Biochemist: What is the target, and where does the binder sit?

Structural biologist: It is a PaaI family thioesterase from an Anaerolineales bacterium. The site combines hydrophobic helical surfaces, a strand bearing acidic side chains, and nearby loops. The structures and binding effects here are all computed, not measured.

Biochemist: The target sequence is MDFSSFPPEFVQQMQTLMADGDLKLPPPIFNEMNGEFIDLDMDAKTMTVRFPVQERFQNPMGYMQGGMIAAAIDNVIGPLSFMVAAPNVTKTMEVTYLRPIPAMVTQITVKAAFVEQNGRELIFTADVMRDDGAKFAQARSVNVLLKKKRPSS

The starting design, a 94-residue helical minibinder, is DVRLTRDELREMLRILDNLERYARRNFKNPADRRILQKLIDVARRAANDLLANFDDPDDDDPLRLIFIFSIVLAFFDNRAKRERAEARRRRRRR

A model of the two together, with the target as the first chain:
């Protein structure tokens, strides 16, 4: 993480705290997609993030690539999941592409919601929308809680 | 296995307090201040819970806290950059 935007007195504190090299903080793909947090609702357990549609994420016809749409969805479900639950990883993600995202669309909004926990599985949904709320895509994700390592017992 | 000491947790809480104070003074967009506050509140609760249960090592709470903390930092960095760019534009107008 580049700390150039932080007050200088905080930089050393953050560098010392993050000297543990086991974690990639923040996730590298999150920086590449330039997500803009719009809302977090801890009561409804929803998170809303806006992403610019970058030219490099488009196919030769100018449509946003389906894999990059899925990446945007996961970049909202992931942070939401850590806000509302214990650490977890994606097991499956099903994306339904309802209509293409053409080049004239300069940004998309992703709203993810936590639905329920079923044992060690966490169920999320997400909608990918244009500014007026019409849907480009929707998704359902099943995430699995990470296994805890235990000492001798 | 990620572990945090009590001193590290307290330092994370001090950093959160400092970011909150900085945003109150320097972020002009109320929506940005509101979102940052929500993210900080989640991180602060996670840190305080971990402090309250510090002697229970079976939790993945340190990993979760570090992840949440990183999201707070990423949001702050993004908005601080935007605020500087807007301030430069205002100065150029006269």
């Amino acid at each position: 993480m580049d700390f150039s935007s932080f007050p200088p007195e905080f930089v050393q504190q953050m560098q010392t705290l993050m000297a543990d090299g086991d974690l990639k903080l923040p996730p590298p793909i999150f920086n590449e997609m330039n997500g803009e947090f719009i809302d977090l609702d801890m009561d409804a357990k929803t998170m809303t993030v806006r992403f610019p549609v970058q030219e490099r994420f488009q196919n030769p016809m100018g449509y946003m690539q389906g894999g990059m749409i899925a990446a945007a969805i996961d970049n909202v479900i992931g942070p939401l999941s850590f806000m509302v639950a214990a650490p977890n990883v994606t097991k499956t993600m099903e994306v339904t592409y309802l209509r293409p995202i053409p080049a004239m669309v300069t940004q998309i909004t992703v709203k993810a919601a936590f639905v329920e926990q079923n044992g060690r599985e966490l169920i999320f949904t997400a909608d990918v929308m244009r500014d007026d709320g019409a849907k480009f895509a929707q998704a359902r994700s099943v995430n699995v809680l990470l296994k805890k390592k235990r000492p001798s017992s | 296995d990620v572990r945090l000491t009590r001193d590290e947790l307290r330092e994370m809480l001090r950093i959160l307090d400092n970011l909150e104070r900085y945003a109150r003074r320097n972020f002009k967009n109320p929506a940005d201040r509101r979102i940052l506050q929500k993210l900080i509140d989640v991180a602060r609760r996670a840190a305080n819970d971990l402090l309250a249960n510090f002697d229970d090592p079976d939790d993945d709470d340190p990993l979760r806290l570090i992840f949440i903390f990183s999201i707070v930092l990423a949001f702050f960095d993004n908005r601080a950059k935007r605020e500087r760019a807007e301030a430069r534009r205002r100065r150029r107008r006269r």

The first step changes binder Tyr22 to Lys in helix 1 and Lys38 to Asp in helix 2. What happens?

Structural biologist: Predicted binding is weaker, so the parent, the best design so far, stays. Lys22 loses the ring's contact with target Pro7. Asp38 gives up a salt bridge to target Asp39 and a hydrogen bond to the Leu40 backbone, and the binder shifts. Charge repulsion may contribute, but either mutation could be responsible.

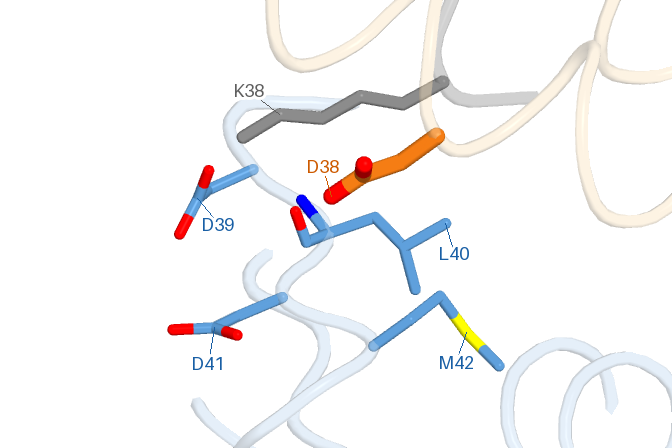
Lys38 to Asp near target Asp39, Leu40, Asp41 and Met42, with the old side chain gray, the new one orange and target residues blue. Throughout, dashed lines are the polar contacts of just the one model drawn; a bond that most other predictions lack is treated as absent in the text.

Biochemist: What about Lys38 to Ala, with Asp58 to Asn in a loop?

Structural biologist: The pair ranks about the same and is not kept. Salt bridges to target Asp39 and Arg150 both disappear, suggesting that neither is essential.

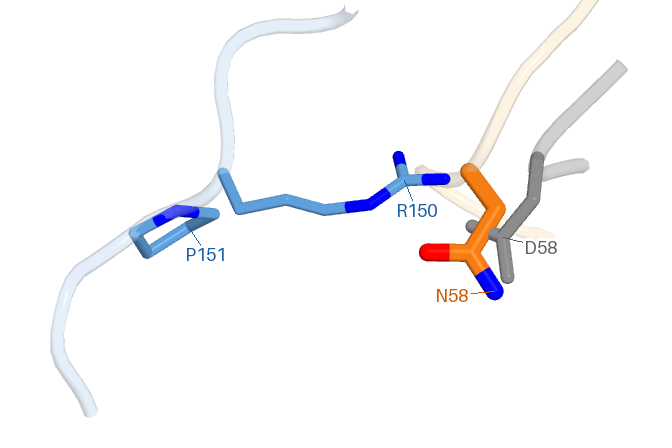
Asp58 to Asn near target Arg150 and Pro151.

Biochemist: And Val2 to Met near the N-terminus, with Arg84 to Thr in helix 3?

Structural biologist: Predicted binding hardly moves, and the parent stands. Neither side chain at position 2 engages the target steadily, and Arg84's lost hydrogen bond to target Ser5 appears dispensable.

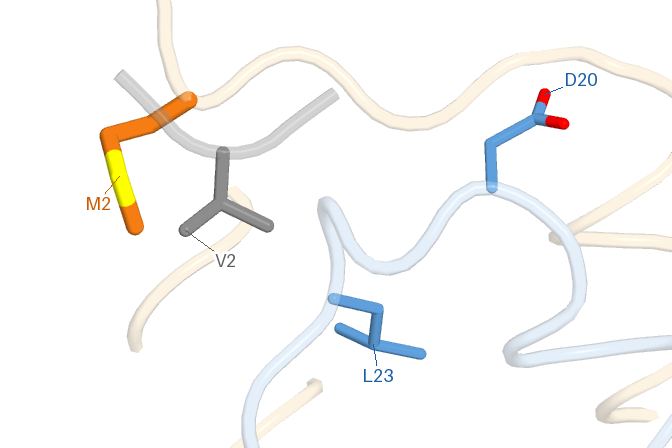
Val2 to Met near target Asp20 and Leu23.

Biochemist: How do Glu8 to Met and Leu19 to Lys fare in helix 1?

Structural biologist: They leave the ranking level and are dropped. The binder repositions, with residue 8 moving from target Leu17 to Gln13 and Met14, while Lys19 retains target Phe6 but loses Phe10. This helix seems to have alternative ways to settle.

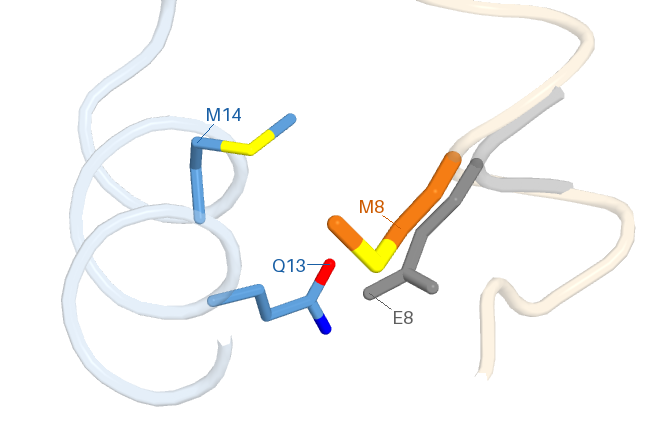
Glu8 to Met beside target Gln13 and Met14, with the old binder overlaid on the new pose.

Biochemist: Suppose Lys38 goes to Tyr, with Asp58 to Asn?

Structural biologist: That design is predicted to bind much more weakly and is discarded. Tyr38 trades lysine's polar bonds for contact with target Leu40, Met42 and Met83, while binder Val42 loses Met42 and binder Ile71 loses Met83. Asn58 was tolerated alongside Ala38, which implicates tyrosine. Its ring may crowd out its neighbours.

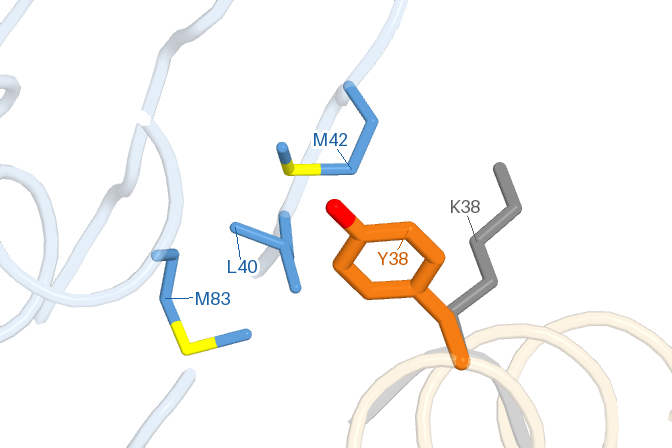
Lys38 to Tyr among target Leu40, Met42 and Met83, with the old binder overlaid on the new pose.

Biochemist: What does Phe75 to Val do in helix 3?

Structural biologist: It is predicted to improve binding, giving a new parent. Both side chains touch target Phe37, and binder Ile71 exchanges target Pro79 for Phe30. Valine may fit more comfortably, though the contacts don't clearly explain the gain.

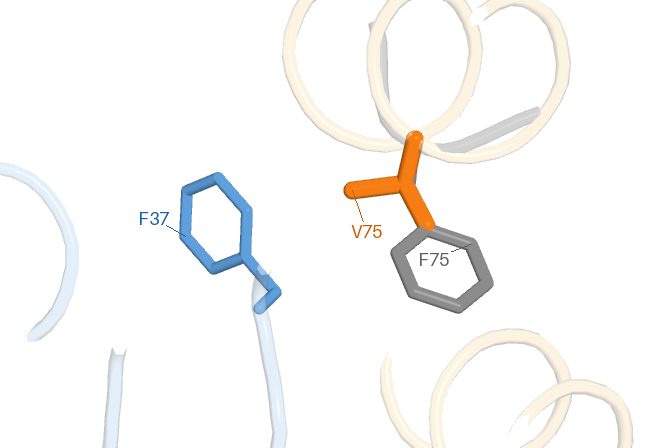
Phe75 to Val against target Phe37.

Biochemist: And Asp60 to Glu, early in helix 3?

Structural biologist: Expected affinity is essentially unchanged, so Asp60 stays. The longer acid loses touch with target Pro87 and Lys147, contacts that seem to matter little.

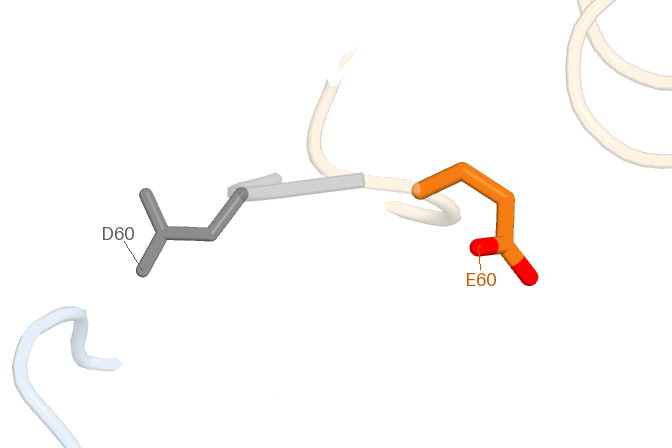
Asp60 to Glu, with the old binder overlaid on the new pose and no target residue close enough to draw.

Biochemist: What follows from Leu39 to Phe in helix 2 and Asn78 to Gln in helix 3?

Structural biologist: Predicted binding is stronger, and both enter the parent. Leu39 reached only target Met83, whereas phenylalanine also meets Phe37, Leu40 and Met47, a hydrophobic cluster suited to a broad ring. Asn78 had no lasting partner, but the longer glutamine lies against target Glu36 and hydrogen-bonds to the backbone of Gly35 and Phe37. This step cannot apportion the credit.

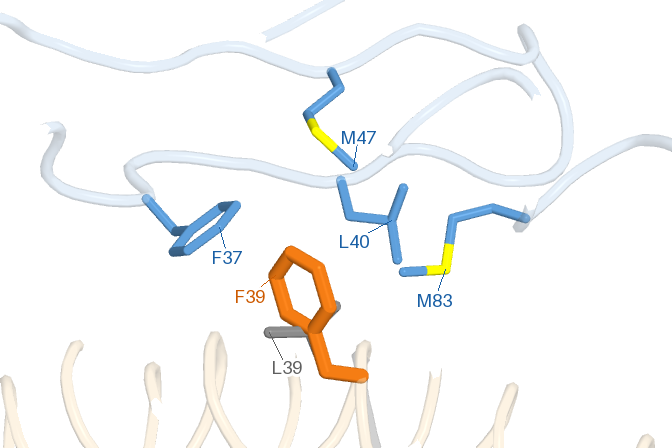
Leu39 to Phe among target Phe37, Leu40, Met47 and Met83.

Biochemist: How about Arg64 to Phe in helix 3?

Structural biologist: That is expected to reduce affinity, so arginine remains. It hydrogen-bonds to the backbone of target Phe82, Met83 and Ala85 while resting against Phe82 and Pro87. Phenylalanine cannot donate those bonds and only grazes Phe82. This spot probably needs a long donor that can reach backbone carbonyls.

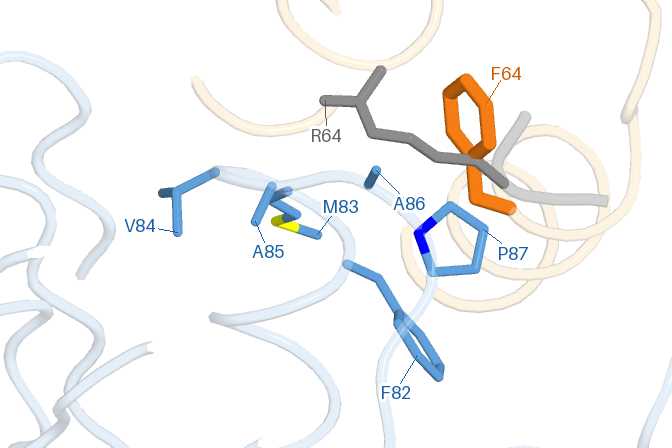
Arg64 to Phe beside target Phe82, Met83, Val84, Ala85, Ala86 and Pro87.

Biochemist: What if Asp60 to Glu accompanies Ile68 to Val, also in helix 3?

Structural biologist: The design ranks level with the parent and does not replace it. Here Glu60 keeps target Pro87 and adds Leu146 and Lys147, without evident benefit. Val68 preserves isoleucine's contacts with target Phe82 and Met83.

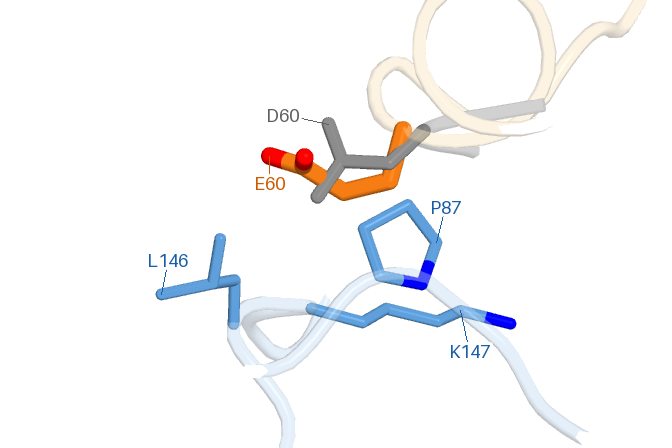
Asp60 to Glu near target Pro87, Leu146 and Lys147.

Biochemist: And Glu11 to Leu in helix 1, with Asp60 to Gln?

Structural biologist: No real change in binding is predicted, and neither is adopted. Leu11 exchanges a hydrogen bond to target Gln13 for nonpolar contact along Gln13, Thr16 and Leu17. Gln60 still touches target Pro87, so charge there looks optional.

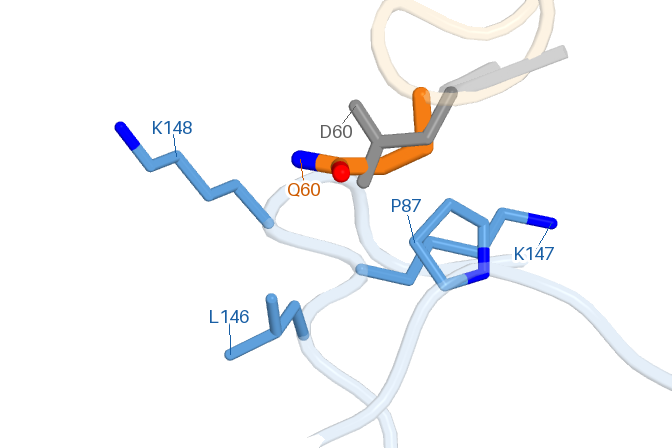
Asp60 to Gln near target Pro87, Leu146, Lys147 and Lys148.

Biochemist: What comes of Glu8 to Gln with Asp58 to Thr?

Structural biologist: The ranking holds steady, as does the parent. Gln8 stays against target Leu17 and removes a negative charge near target Asp20, while Thr58 gives up a glancing contact with target Arg150. Easing that possible repulsion brings no apparent gain in this pairing.

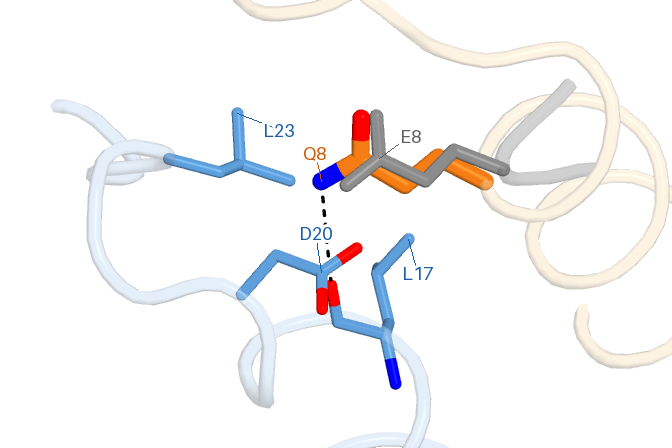
Glu8 to Gln near target Leu17, Asp20 and Leu23.

Biochemist: What happens with Phe39 to Gly?

Structural biologist: It is predicted to impair binding, and Phe39 is retained. Glycine merely brushes target Leu40, abandoning Phe37, Met47 and Met83. That supports a role for hydrophobic bulk here, though glycine may also loosen the helix.

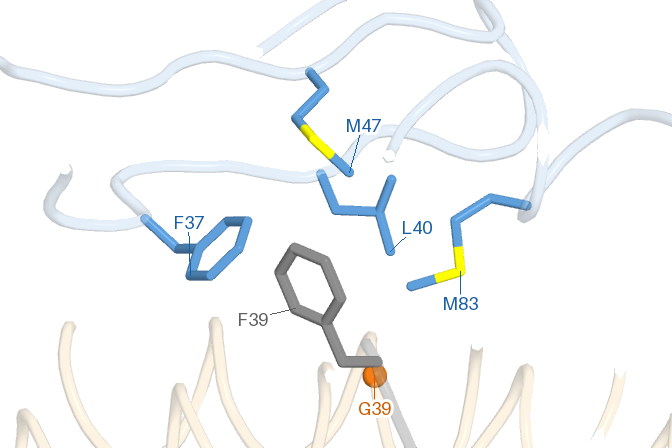
Phe39 to Gly among target Phe37, Leu40, Met47 and Met83.

Biochemist: And Arg3 to Lys with Asp58 to Leu, both in loops?

Structural biologist: Predicted binding is much the same, so both are set aside. Arg3 only skims target Asp22, and lysine finds no regular partner. Leu58, like the aspartate, scarcely reaches target Arg150. Both positions look peripheral.

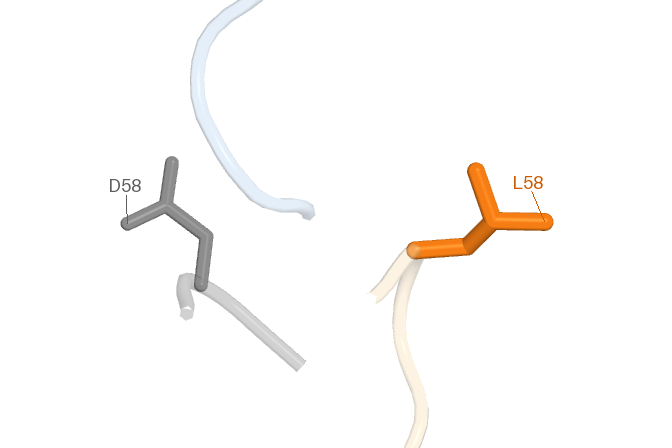
Asp58 to Leu, with the old binder overlaid on the new pose and no target residue close enough to draw.

Biochemist: How does Ile68 to Val do alone?

Structural biologist: It ranks alongside the parent, which keeps isoleucine. Valine still meets target Phe82 and Met83, so the extra carbon seems unnecessary.

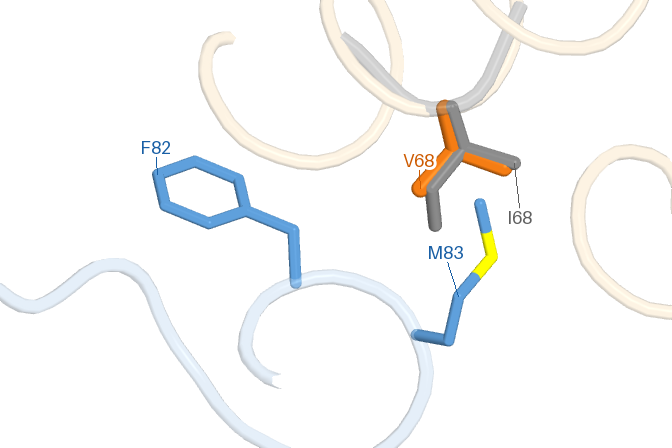
Ile68 to Val against target Phe82 and Met83.

Biochemist: And Lys38 to Ser?

Structural biologist: Expected affinity stays about level, and Lys38 remains. Serine loses the salt bridge to target Asp39 but still touches Leu40 and hydrogen-bonds to its backbone. As with alanine, the positive charge appears expendable.

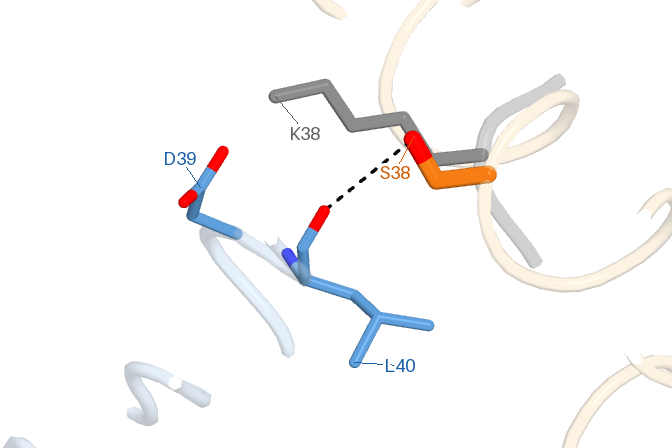
Lys38 to Ser beside target Asp39 and Leu40.

Biochemist: Which design is best overall?

Structural biologist: The one combining Phe75 to Val, Leu39 to Phe and Asn78 to Gln. It is predicted to bind far more tightly than the start, with a confidently modelled interface.

Its sequence is DVRLTRDELREMLRILDNLERYARRNFKNPADRRILQKFIDVARRAANDLLANFDDPDDDDPLRLIFIFSIVLAVFDQRAKRERAEARRRRRRR

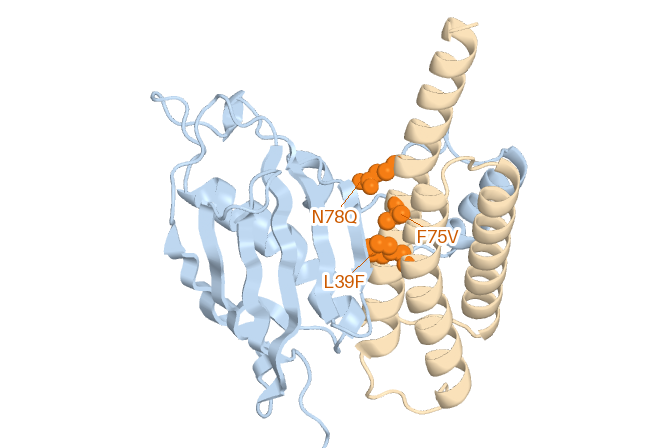
The final complex, with the target pale blue, the binder pale orange and side chains that differ from the start as orange spheres.

Biochemist: So what does this target want from a binder?

Structural biologist: The predictions favor a hydrophobic core bordered by hydrogen bonds to the target's backbone. Binder position 39 suits a large hydrophobic side chain against target Phe37, Leu40, Met47 and Met83, while 75 does better with valine than phenylalanine. Position 64 favors arginine, reaching the backbone around target Phe82. Gln78 bonds to the backbone at target Gly35 and Phe37, although its benefit is seen only together with Phe39.

Binder Phe67, Ile68 and Ile71 cover the surface around target Phe82 and Met83, with valine also serving at 68. Helix 1 lies along target Phe10, Gln13 and Leu17, and binder Arg79 and Arg82 pair with target Glu36, though these arginines are untested. Binder positions 8, 11, 58 and 60 look permissive, and 38 accepts lysine, serine or alanine.

The predictions argue against tyrosine at 38, glycine at 39, phenylalanine at 64, and the combination of Lys22 with Asp38.